The surface this binder covered was a patch of short helices and loops on an ATP-binding cassette domain-containing protein from Bifidobacterium. It mixed acidic side chains with a tryptophan, a tyrosine and a few smaller nonpolar groups. The binder was a 94-residue minibinder that laid two helices across it. All the structures here were modelled, and every gain, loss or tie was a computational estimate rather than a measurement.

Target sequence: MARTTMLTLTDISYTYPSTPEPLFEHVSASFQQGWTAVLGDNGLGKTTLLNIAIGMLPADTGSISPDPHRLTIATCPQDNMARPKNLDDFATDWSPETMRVRNALRIGDDWPYRYETLSGGEPKRLQVACAITARPDVLVLDEPTNHVDSEIRKAIVEAMRQYQGIGIVISHDVALVDATCARCVIFERHTSVGVTSPSSAHMMTDIHKHMSR

Starting binder: NRRRIRRLRRELERLQRRAERLQRRQRRDFRQGMPLKQRRAAQAAARGGDPKEAKAQVQARFAPFFAQQKQEMQQIFAEISRVERRLRRAERRQ

This is the structural model for those sequences.
């Protein structure tokens, strides 16, 4: 079977229905096998671009290759209590590959069965474990280390290294991005005098230069 | 040697299908009520006292169930690994 190794967005533009001005115009990005960070201030369109990239939101213009509706996609949202879609598959998957992820994140055998009673960092670790072990073509993690301690961050980094497909992470956590990502997409907005411009985004392959400030 | 390779491939496929069937059974059990049974047991235990102790008692009650599910599947994966090693060895001789 052919395995997708790249997801490419070409000249994507989008305007919210409720606003007269574009959120962004002519954004191009590619997401390759391995981890790509999506960086930039809040409100510049990072989540919207990712929703377009994975086929949840149509772009106004531009194209996406391959068609995301032909891909298997998993997302790990910011909401720690969001129930994983594959929880029943995960609960009963004792394969060596899944056990490596369970061990990295220290997932208790009973956690899927008592999901509603998990607390602290447990729900996030379970979400990440379920997403990785679904083995999607594209995996999106939205702020996976927000409000976690350093030990949980290390566990998430180790688990992310188990994933073999196209990984995309939205994060402001420098330690996470430095440990996992080879490249990034940076969102910026150029404000001219009296005019609010659409956001722009560009690829950077030397992430260490960007993050080493 | 070709005959042995074909036999090993068929055995591997049989073991993989067996693992799939077992996981489907375990998923069915998960969907149909084991989480609810565990929740109900926890609720009943909590009525009798300390919530932390009740949680631990329920976890201990269900630990053998999880151990058995894990062991059943891991036995099949151990057989799969053994067959895969033999198949790799036989293929190298070709």
């Amino acid at each position: 079977m052919a395995r997708t190794t790249m997801l490419t967005l070409t000249d994507i533009s989008y305007t919210y229905p409720s606003t007269p001005e574009p959120l962004f115009e002519h954004v191009s990005a590619s997401f390759q096998q391995g981890w790509t960070a999506v960086l930039g201030d809040n409100g510049l369109g990072k989540t919207t671009l990712l929703n377009i990239a994975i086929g949840m939101l149509p772009a106004d213009t531009g194209s996406i290759s391959p068609d995301p509706h032909r891909l298997t996609i998993a997302t790990c949202p910011q909401d720690n209590m969001a129930r994983p879609k594959n929880l029943d598959d995960f609960a009963t998957d004792w394969s060596p590959e899944t056990m490596r992820v369970r061990n990295a994140l220290r997932i208790g055998d009973d956690w899927p069965y008592r999901y509603e009673t998990l607390s602290g960092g447990e729900p996030k670790r379970l979400q990440v474990a379920c997403a990785i072990t679904a083995r999607p073509d594209v995996l999106v993690l939205d702020e996976p280390t927000n409000h976690v301690d350093s030990e949980i961050r290390k566990a998430i980094v180790e688990a992310m290294r188990q994933y073999q497909g196209i990984g995309i992470v939205i994060s402001h956590d420098v330690a996470l991005v430095d440990a996992t990502c080879a490249r990034c997409v940076i969102f910026e907005r150029h404000t001219s005098v009296g005019v609010t411009s659409p956001s722009s985004a560009h690829m950077m392959t030397d992430i260490h230069k960007h993050m080493s400030r | 040697n070709r005959r042995r390779i074909r036999r090993l491939r068929r055995e591997l496929e049989r073991l993989q299908r067996r693992a799939e069937r077992l996981q489907r059974r375990q998923r069915r059990d998960f969907r149909q009520g084991m989480p609810l049974k565990q929740r109900r047991a926890a609720q009943a235990a909590a009525r009798g006292g300390d919530p932390k102790e009740a949680k631990a008692q329920v976890q201990a009650r269900f630990a053998p169930f999880f151990a058995q599910q894990k062991q059943e599947m891991q036995q099949i994966f151990a057989e799969i690994s053994r067959v895969e090693r033999r198949l790799r060895r036989a293929e190298r001789r070709q």

At the outset, the binder's first helix set R27 and R31 against the target's D89 and D88, while its F30 nestled among the target's L87, D88, A91, P112 and Y113. From the second helix, K70 lay against target W94 and paired with D109, and F77 rested on target S95 and P96. Each candidate was compared with the parent sequence, meaning the best design up to that point. Mutated positions always belong to the binder.

The first candidate, R27->D/F30->L, came out far behind in the prediction. The model could not place it reliably on the target. Aspartate put a negative charge where arginine had paired with the target's D89, and leucine removed an aromatic ring from a well-surrounded site. Either could have been costly.

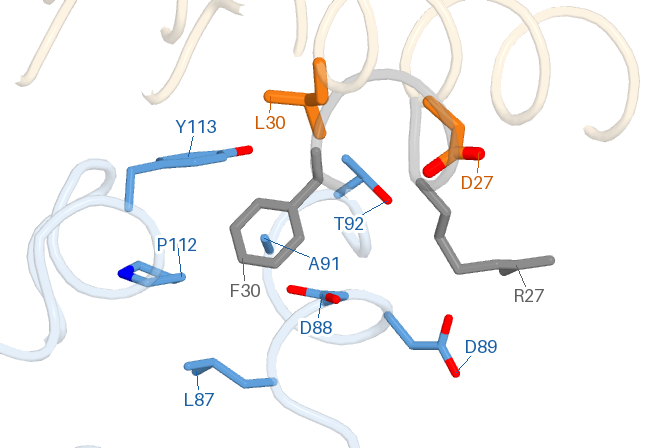
R27->D/F30->L near target D88, D89 and Y113, with old side chains in gray, new ones in orange and target residues in blue. Each close-up shows one of several predicted models, with close polar atoms joined by dashes; the text goes by what most predictions agree on, which may be fewer bonds.

F30->H/K70->R was predicted to impair binding. Histidine made a hydrogen bond to the target's D88 and kept touching Y113, but gave up L87, A91 and P112. Arginine reproduced the lysine's contacts with target W94 and D109. Nearby, the binder's Q23 and Q26 came away from target T92. The new polar bond may have been poor payment for the lost nonpolar contact.

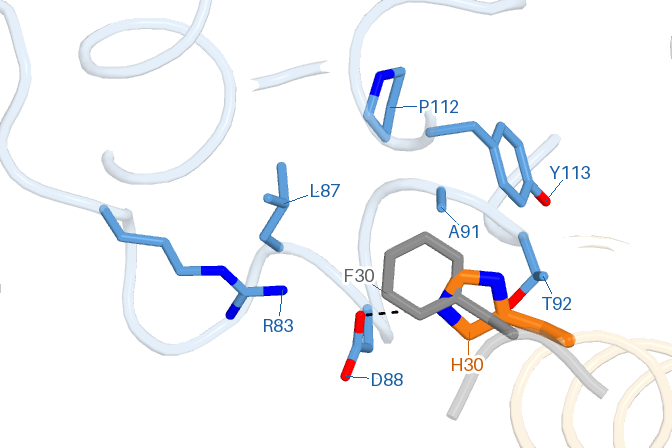
F30->H with target L87, D88, A91, T92, P112 and Y113.

R27->S/R39->L came out about level, so the parent sequence stayed. Serine traded the salt bridge with target D89 for a hydrogen bond to T92, and leucine traded one with target E116 for contact with Y113. The binder's R31 also lost its pairing with D88, while its Q69 gained a hydrogen bond to W94. Those salt bridges were apparently replaceable, perhaps because exposed charges are already well accommodated by water.

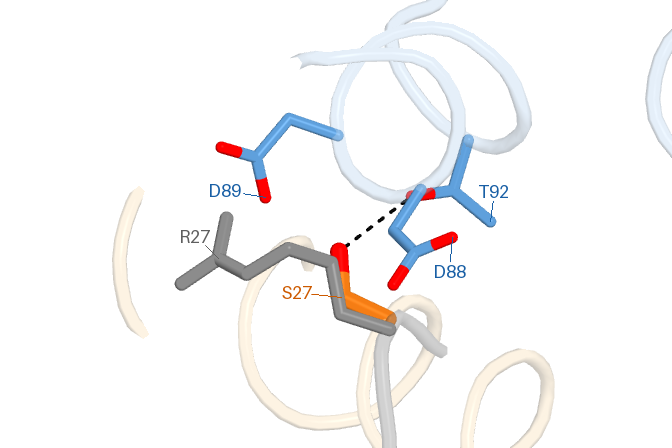
R27->S beside target D88, D89 and T92.

With F65->M/F77->T, predicted binding was badly impaired, and no dependable bound arrangement emerged. F65 had leaned on the target's Y113, and F77 on S95 and P96. Flexible methionine and small threonine both lack the flat face of a ring, a plausible reason for the drop, though their effects could not be separated.

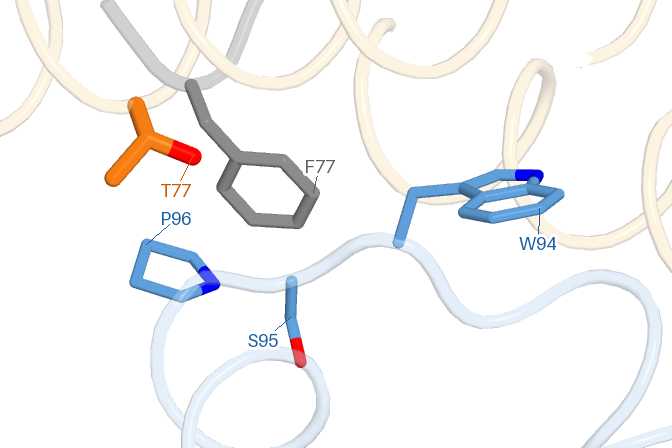
F77->T laid onto the parent's pose, next to target W94, S95 and P96.

Q69->F/K70->F also fell far behind in the prediction, leaving the binder's position uncertain. Both original residues had touched the target's W94. Phenylalanines might seem natural partners for a tryptophan, but they added bulk side by side and removed the charge that paired with target D109.

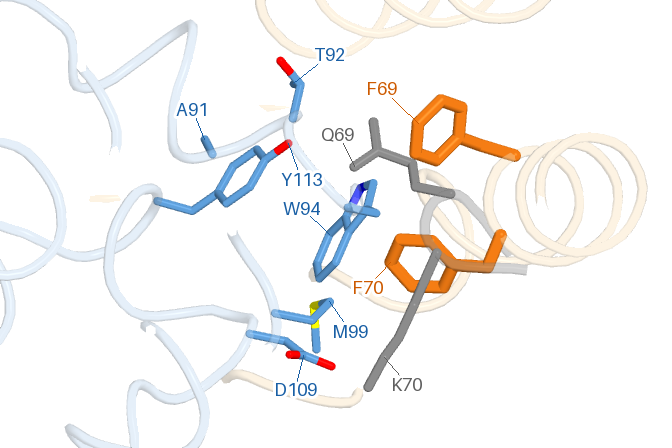
Q69->F/K70->F overlaid on the parent's pose, with target W94, M99, D109 and Y113.

For R39->K/K70->M, the prediction was a severe impairment of binding. Lysine did not maintain the arginine's salt bridge to target E116. Methionine touched the target's W94, M99, R102 and D109, but could not pair with D109 by charge. The binder settled differently, with its Q23 moving from target T92 to W94. Since the earlier leucine candidate had tolerated losing R39, position 70 was the likelier culprit.

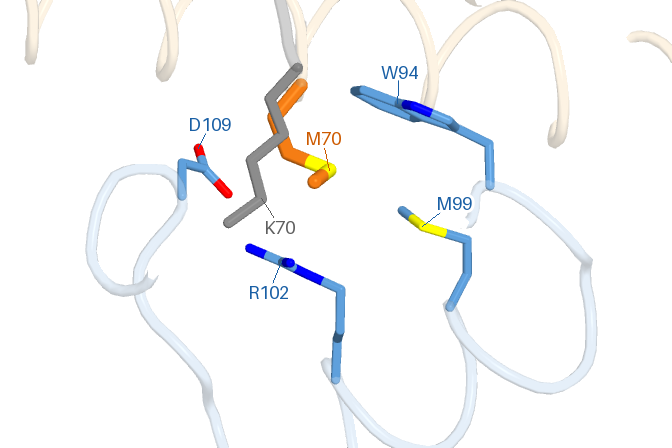
K70->M near target W94, M99, R102 and D109, with the old binder laid onto the new pose.

G33->V/Q59->L came out ahead in the prediction and became the parent sequence. Q59 had only grazed the target's D110 and R114, whereas leucine lay against Y113 and R114, a good setting for a nonpolar side chain. Valine, like the glycine before it, made no lasting contact with the target, so any contribution was probably indirect, perhaps through a less flexible helix.

Neighboring contacts changed too. The binder's K37 gained a hydrogen bond to the backbone of target Y113 and a salt bridge to E116. Its K55 left an unfavorable spot near the positive target R114 and also paired with E116, while R39 let go of that glutamate. Neither mutation could be credited alone.

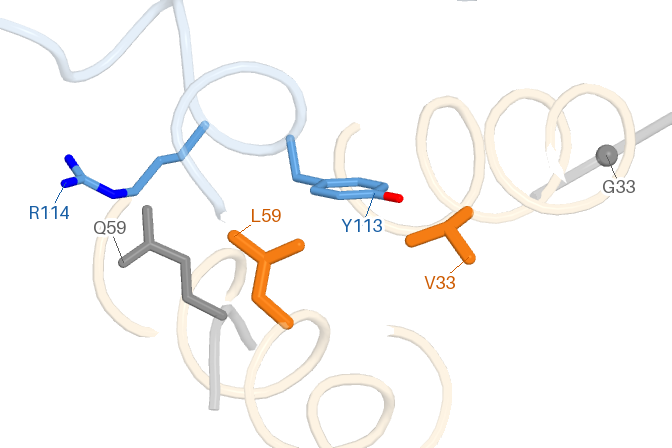
G33->V/Q59->L with target Y113 and R114, the old binder laid onto the new pose.

On this new background, K70->H/F77->M was predicted to impair binding greatly, and the model found no convincing placement. Histidine is shorter than lysine and mostly uncharged, so it was unlikely to preserve the salt bridge to target D109. Methionine removed the ring that in the parent sequence covered target W94, S95 and P96.

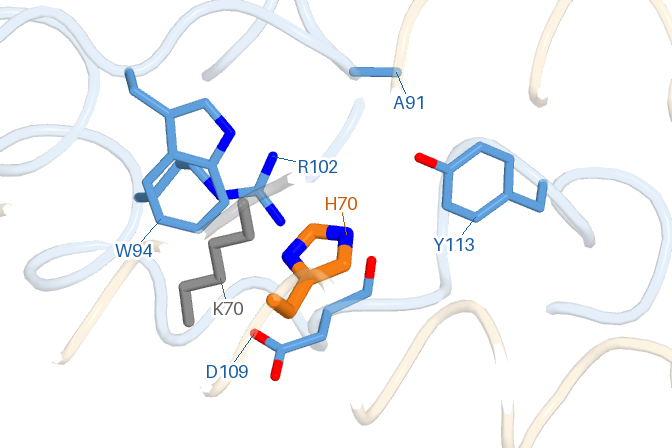
K70->H among target A91, W94, R102, D109 and Y113.

K70->Y/F77->L tested other side chains at the same positions and landed far behind in the prediction, again without a trustworthy complex. Tyrosine offered target D109 no positive charge. Leucine kept position 77 nonpolar but made it branched instead of flat. Hydrophobic character alone did not seem to be enough around the target's W94.

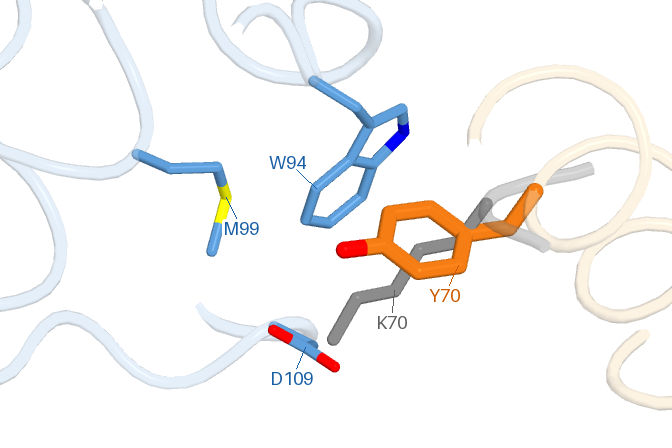
K70->Y superimposed on the parent's pose, beside target W94, M99 and D109.

Next came K37->L/F77->T, which was predicted to impair binding heavily. The binding geometry was too uncertain to read new contacts from. Leucine could supply neither the lysine's hydrogen bond to the target's Y113 backbone nor its salt bridge to E116, and threonine again took away the ring at position 77.

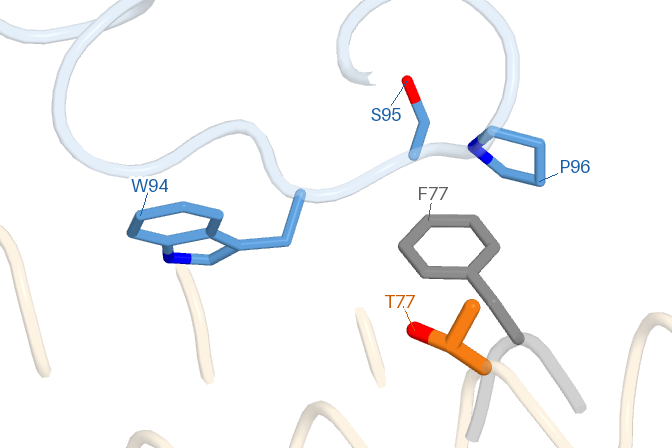
F77->T placed on the parent's pose, facing target W94, S95 and P96.

Q74->L/F77->H was predicted to improve binding, and both mutations were carried forward. Histidine touched the same target residues as phenylalanine had: W94, S95 and P96. Leucine, like the glutamine it replaced, only brushed target W94 and M99. These contacts did not explain the gain. Leucine's preference for helices, or a more polar ring at 77, may have helped. Notably, histidine kept the flat aromatic shape that threonine, methionine and leucine had lacked there.

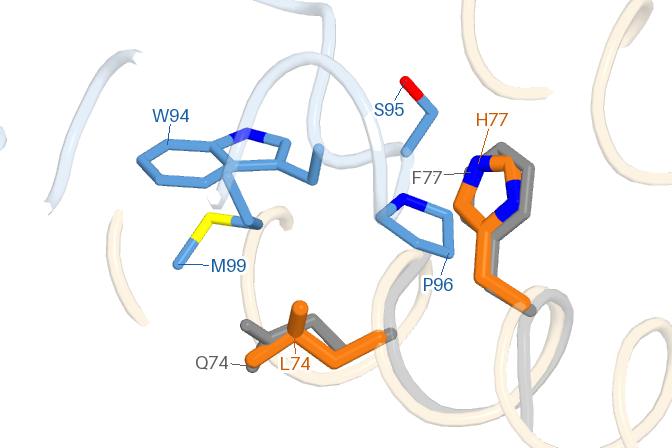
Q74->L/F77->H with target W94, S95, P96 and M99.

K55->T/H77->P came out far behind this updated parent sequence in the prediction, with no well-defined docking. Threonine gave up the salt bridge to target E116. Proline removed the aromatic ring from target W94, S95 and P96, and because it lacks a backbone amide hydrogen, it may also have disrupted the second helix.

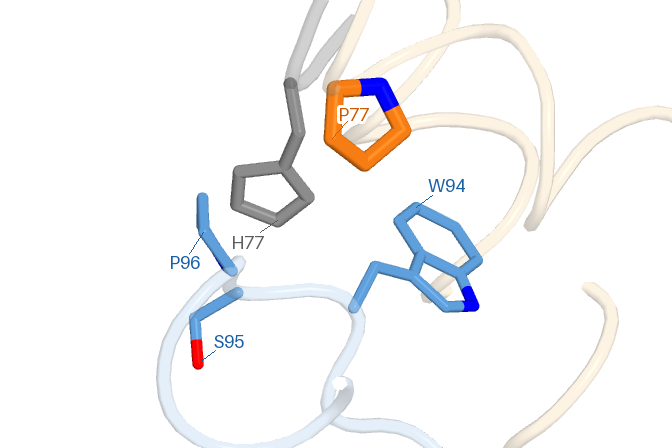
H77->P next to target W94, S95 and P96.

F30->I/K55->I left predicted binding essentially unchanged and was not kept. Isoleucine at 30 retained only Y113 among the phenylalanine's target neighbors, and the binder's R31 lost its salt bridge to D88. Meanwhile, isoleucine at 55 lay against target E116 and T117, the binder's K52 reached T117, and its Q26 hydrogen-bonded to W94. These gains may have offset the losses. Neither F30 nor the charge at 55 was strictly required.

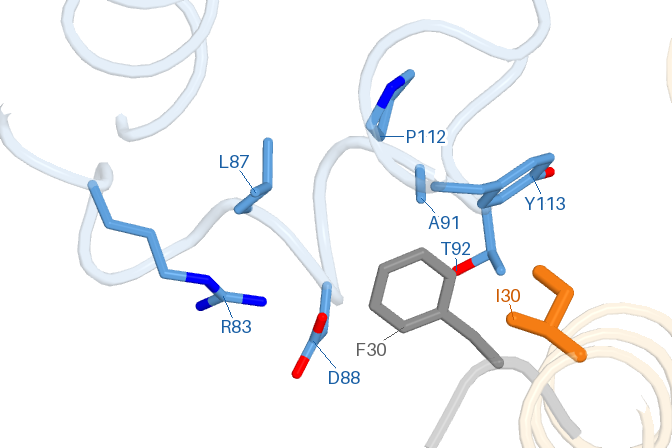
F30->I with target L87, D88, A91, P112 and Y113.

The prediction put R27->Y/F30->Y far behind. Tyrosine at 27 touched only target D88, losing D89 and T92. Tyrosine at 30 hydrogen-bonded to D88 but no longer reached L87 or P112, and the binder moved on the surface. As with histidine at 30, a bond to D88 accompanied a poorer result, suggesting that a polar group drew this side chain away from its nonpolar neighbors.

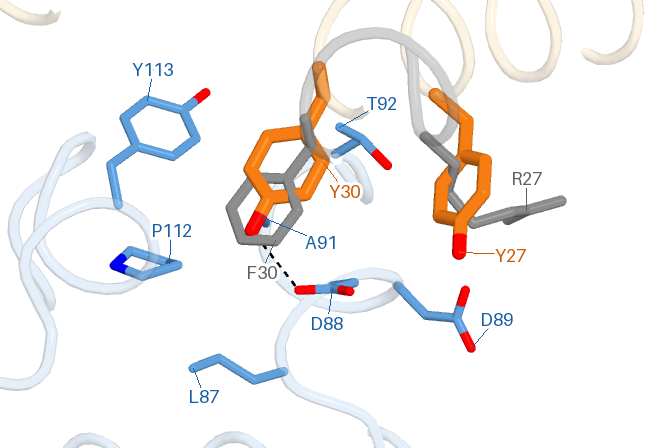
R27->Y/F30->Y near target D88, D89, A91, T92 and Y113.

R27->W/K70->Q was predicted to impair binding sharply, and the model could not settle on a complex. Both replacements removed a positive charge facing a target aspartate, D89 for position 27 and D109 for position 70. The earlier serine candidate had managed without the charge at 27, so the tryptophan's bulk or the lost lysine seemed the better explanation.

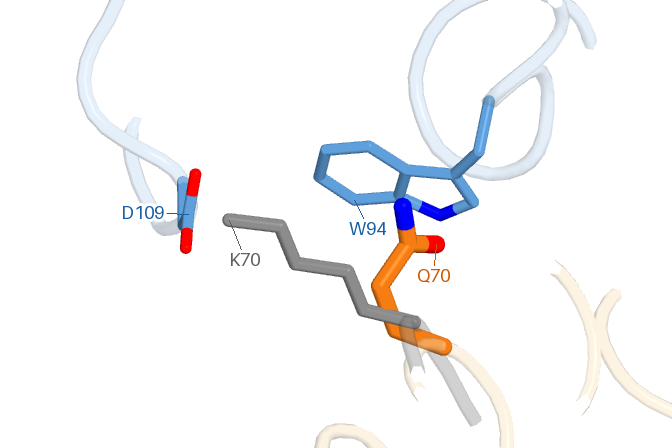
K70->Q set onto the parent's pose, with target W94 and D109.

Q23->N/F66->R came out roughly even in the prediction, and the parent sequence was retained. The shorter asparagine preserved hydrogen bonding to both the side chain and backbone of target T92, though with less surface contact. Arginine stayed against the target's Y113, as phenylalanine had, and also touched D110. Each replacement appeared to do much of its predecessor's job.

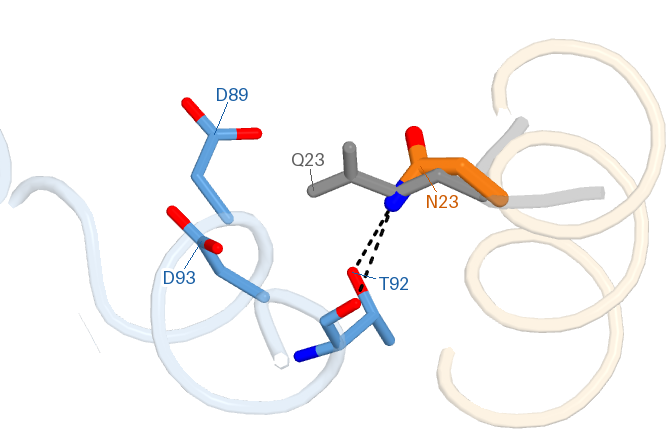
Q23->N beside target D89, T92 and D93.

K37->L/K70->R finished far behind in the prediction. Leucine lost the lysine's bonds to target Y113 and E116 and found no stable partner. Arginine still touched target W94 and paired with D109, yet the binder shifted, and its Q23 and Q26 lost contact with T92. Similar losses had appeared in the other K70->R candidate, hinting that even a charge-preserving swap could disturb the fit, although the loss of K37 may have mattered as much.

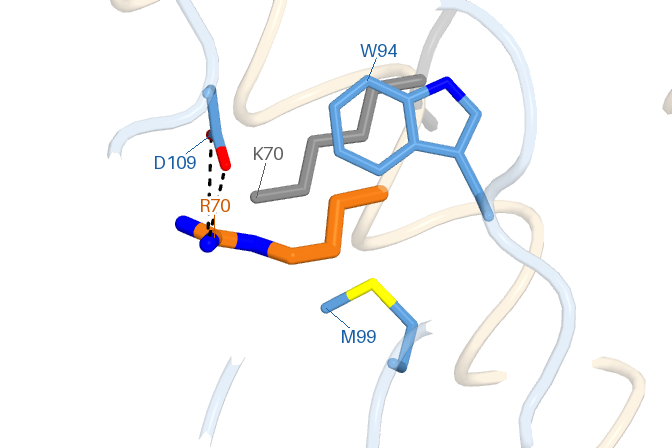
K70->R with target W94, M99 and D109.

The best design overall therefore carried G33->V/Q59->L/Q74->L/F77->H. It came out far ahead of the starting binder in the prediction, with a confidently modelled interface.

Final binder: NRRRIRRLRRELERLQRRAERLQRRQRRDFRQVMPLKQRRAAQAAARGGDPKEAKAQVLARFAPFFAQQKQEMLQIHAEISRVERRLRRAERRQ

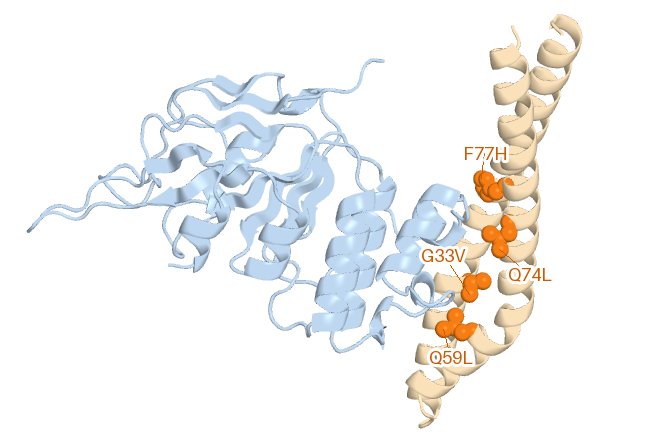
The whole final complex, with the target in pale blue, the binder in pale orange and side chains that differ from the start as orange spheres.

The predictions favored a binder that covered both aromatic landmarks of this target, W94 and Y113, with positive charges facing the surrounding acids. Around W94, they favored lysine at binder position 70, whose carbon chain lay along the tryptophan while its tip paired with D109, supported by M73 and a flat ring at 77, histidine or phenylalanine. Every candidate that replaced K70 or put a nonaromatic residue at 77 fell behind, though each also carried another mutation.

Around Y113, the favored design used nonpolar side chains at binder positions 30, 34, 59 and 66, with F30 also reaching target L87, A91 and P112. Its K37 linked the Y113 backbone to E116, assisted at that glutamate by Q38 and K55. Along the first helix, Q23 hydrogen-bonded to target T92, and R27 and R31 paired with D89 and D88. V33 and L74 arrived in improved candidates but had little or no direct contact.

There was room for variation at binder positions 23, 39, 55 and 66, and for serine at 27 or isoleucine at 30, at least in the pairs tried. The predictions argued against acidic or bulky aromatic residues at 27, polar rings at 30, leucine at 37, proline in the second helix and, most consistently, giving up the lysine at 70.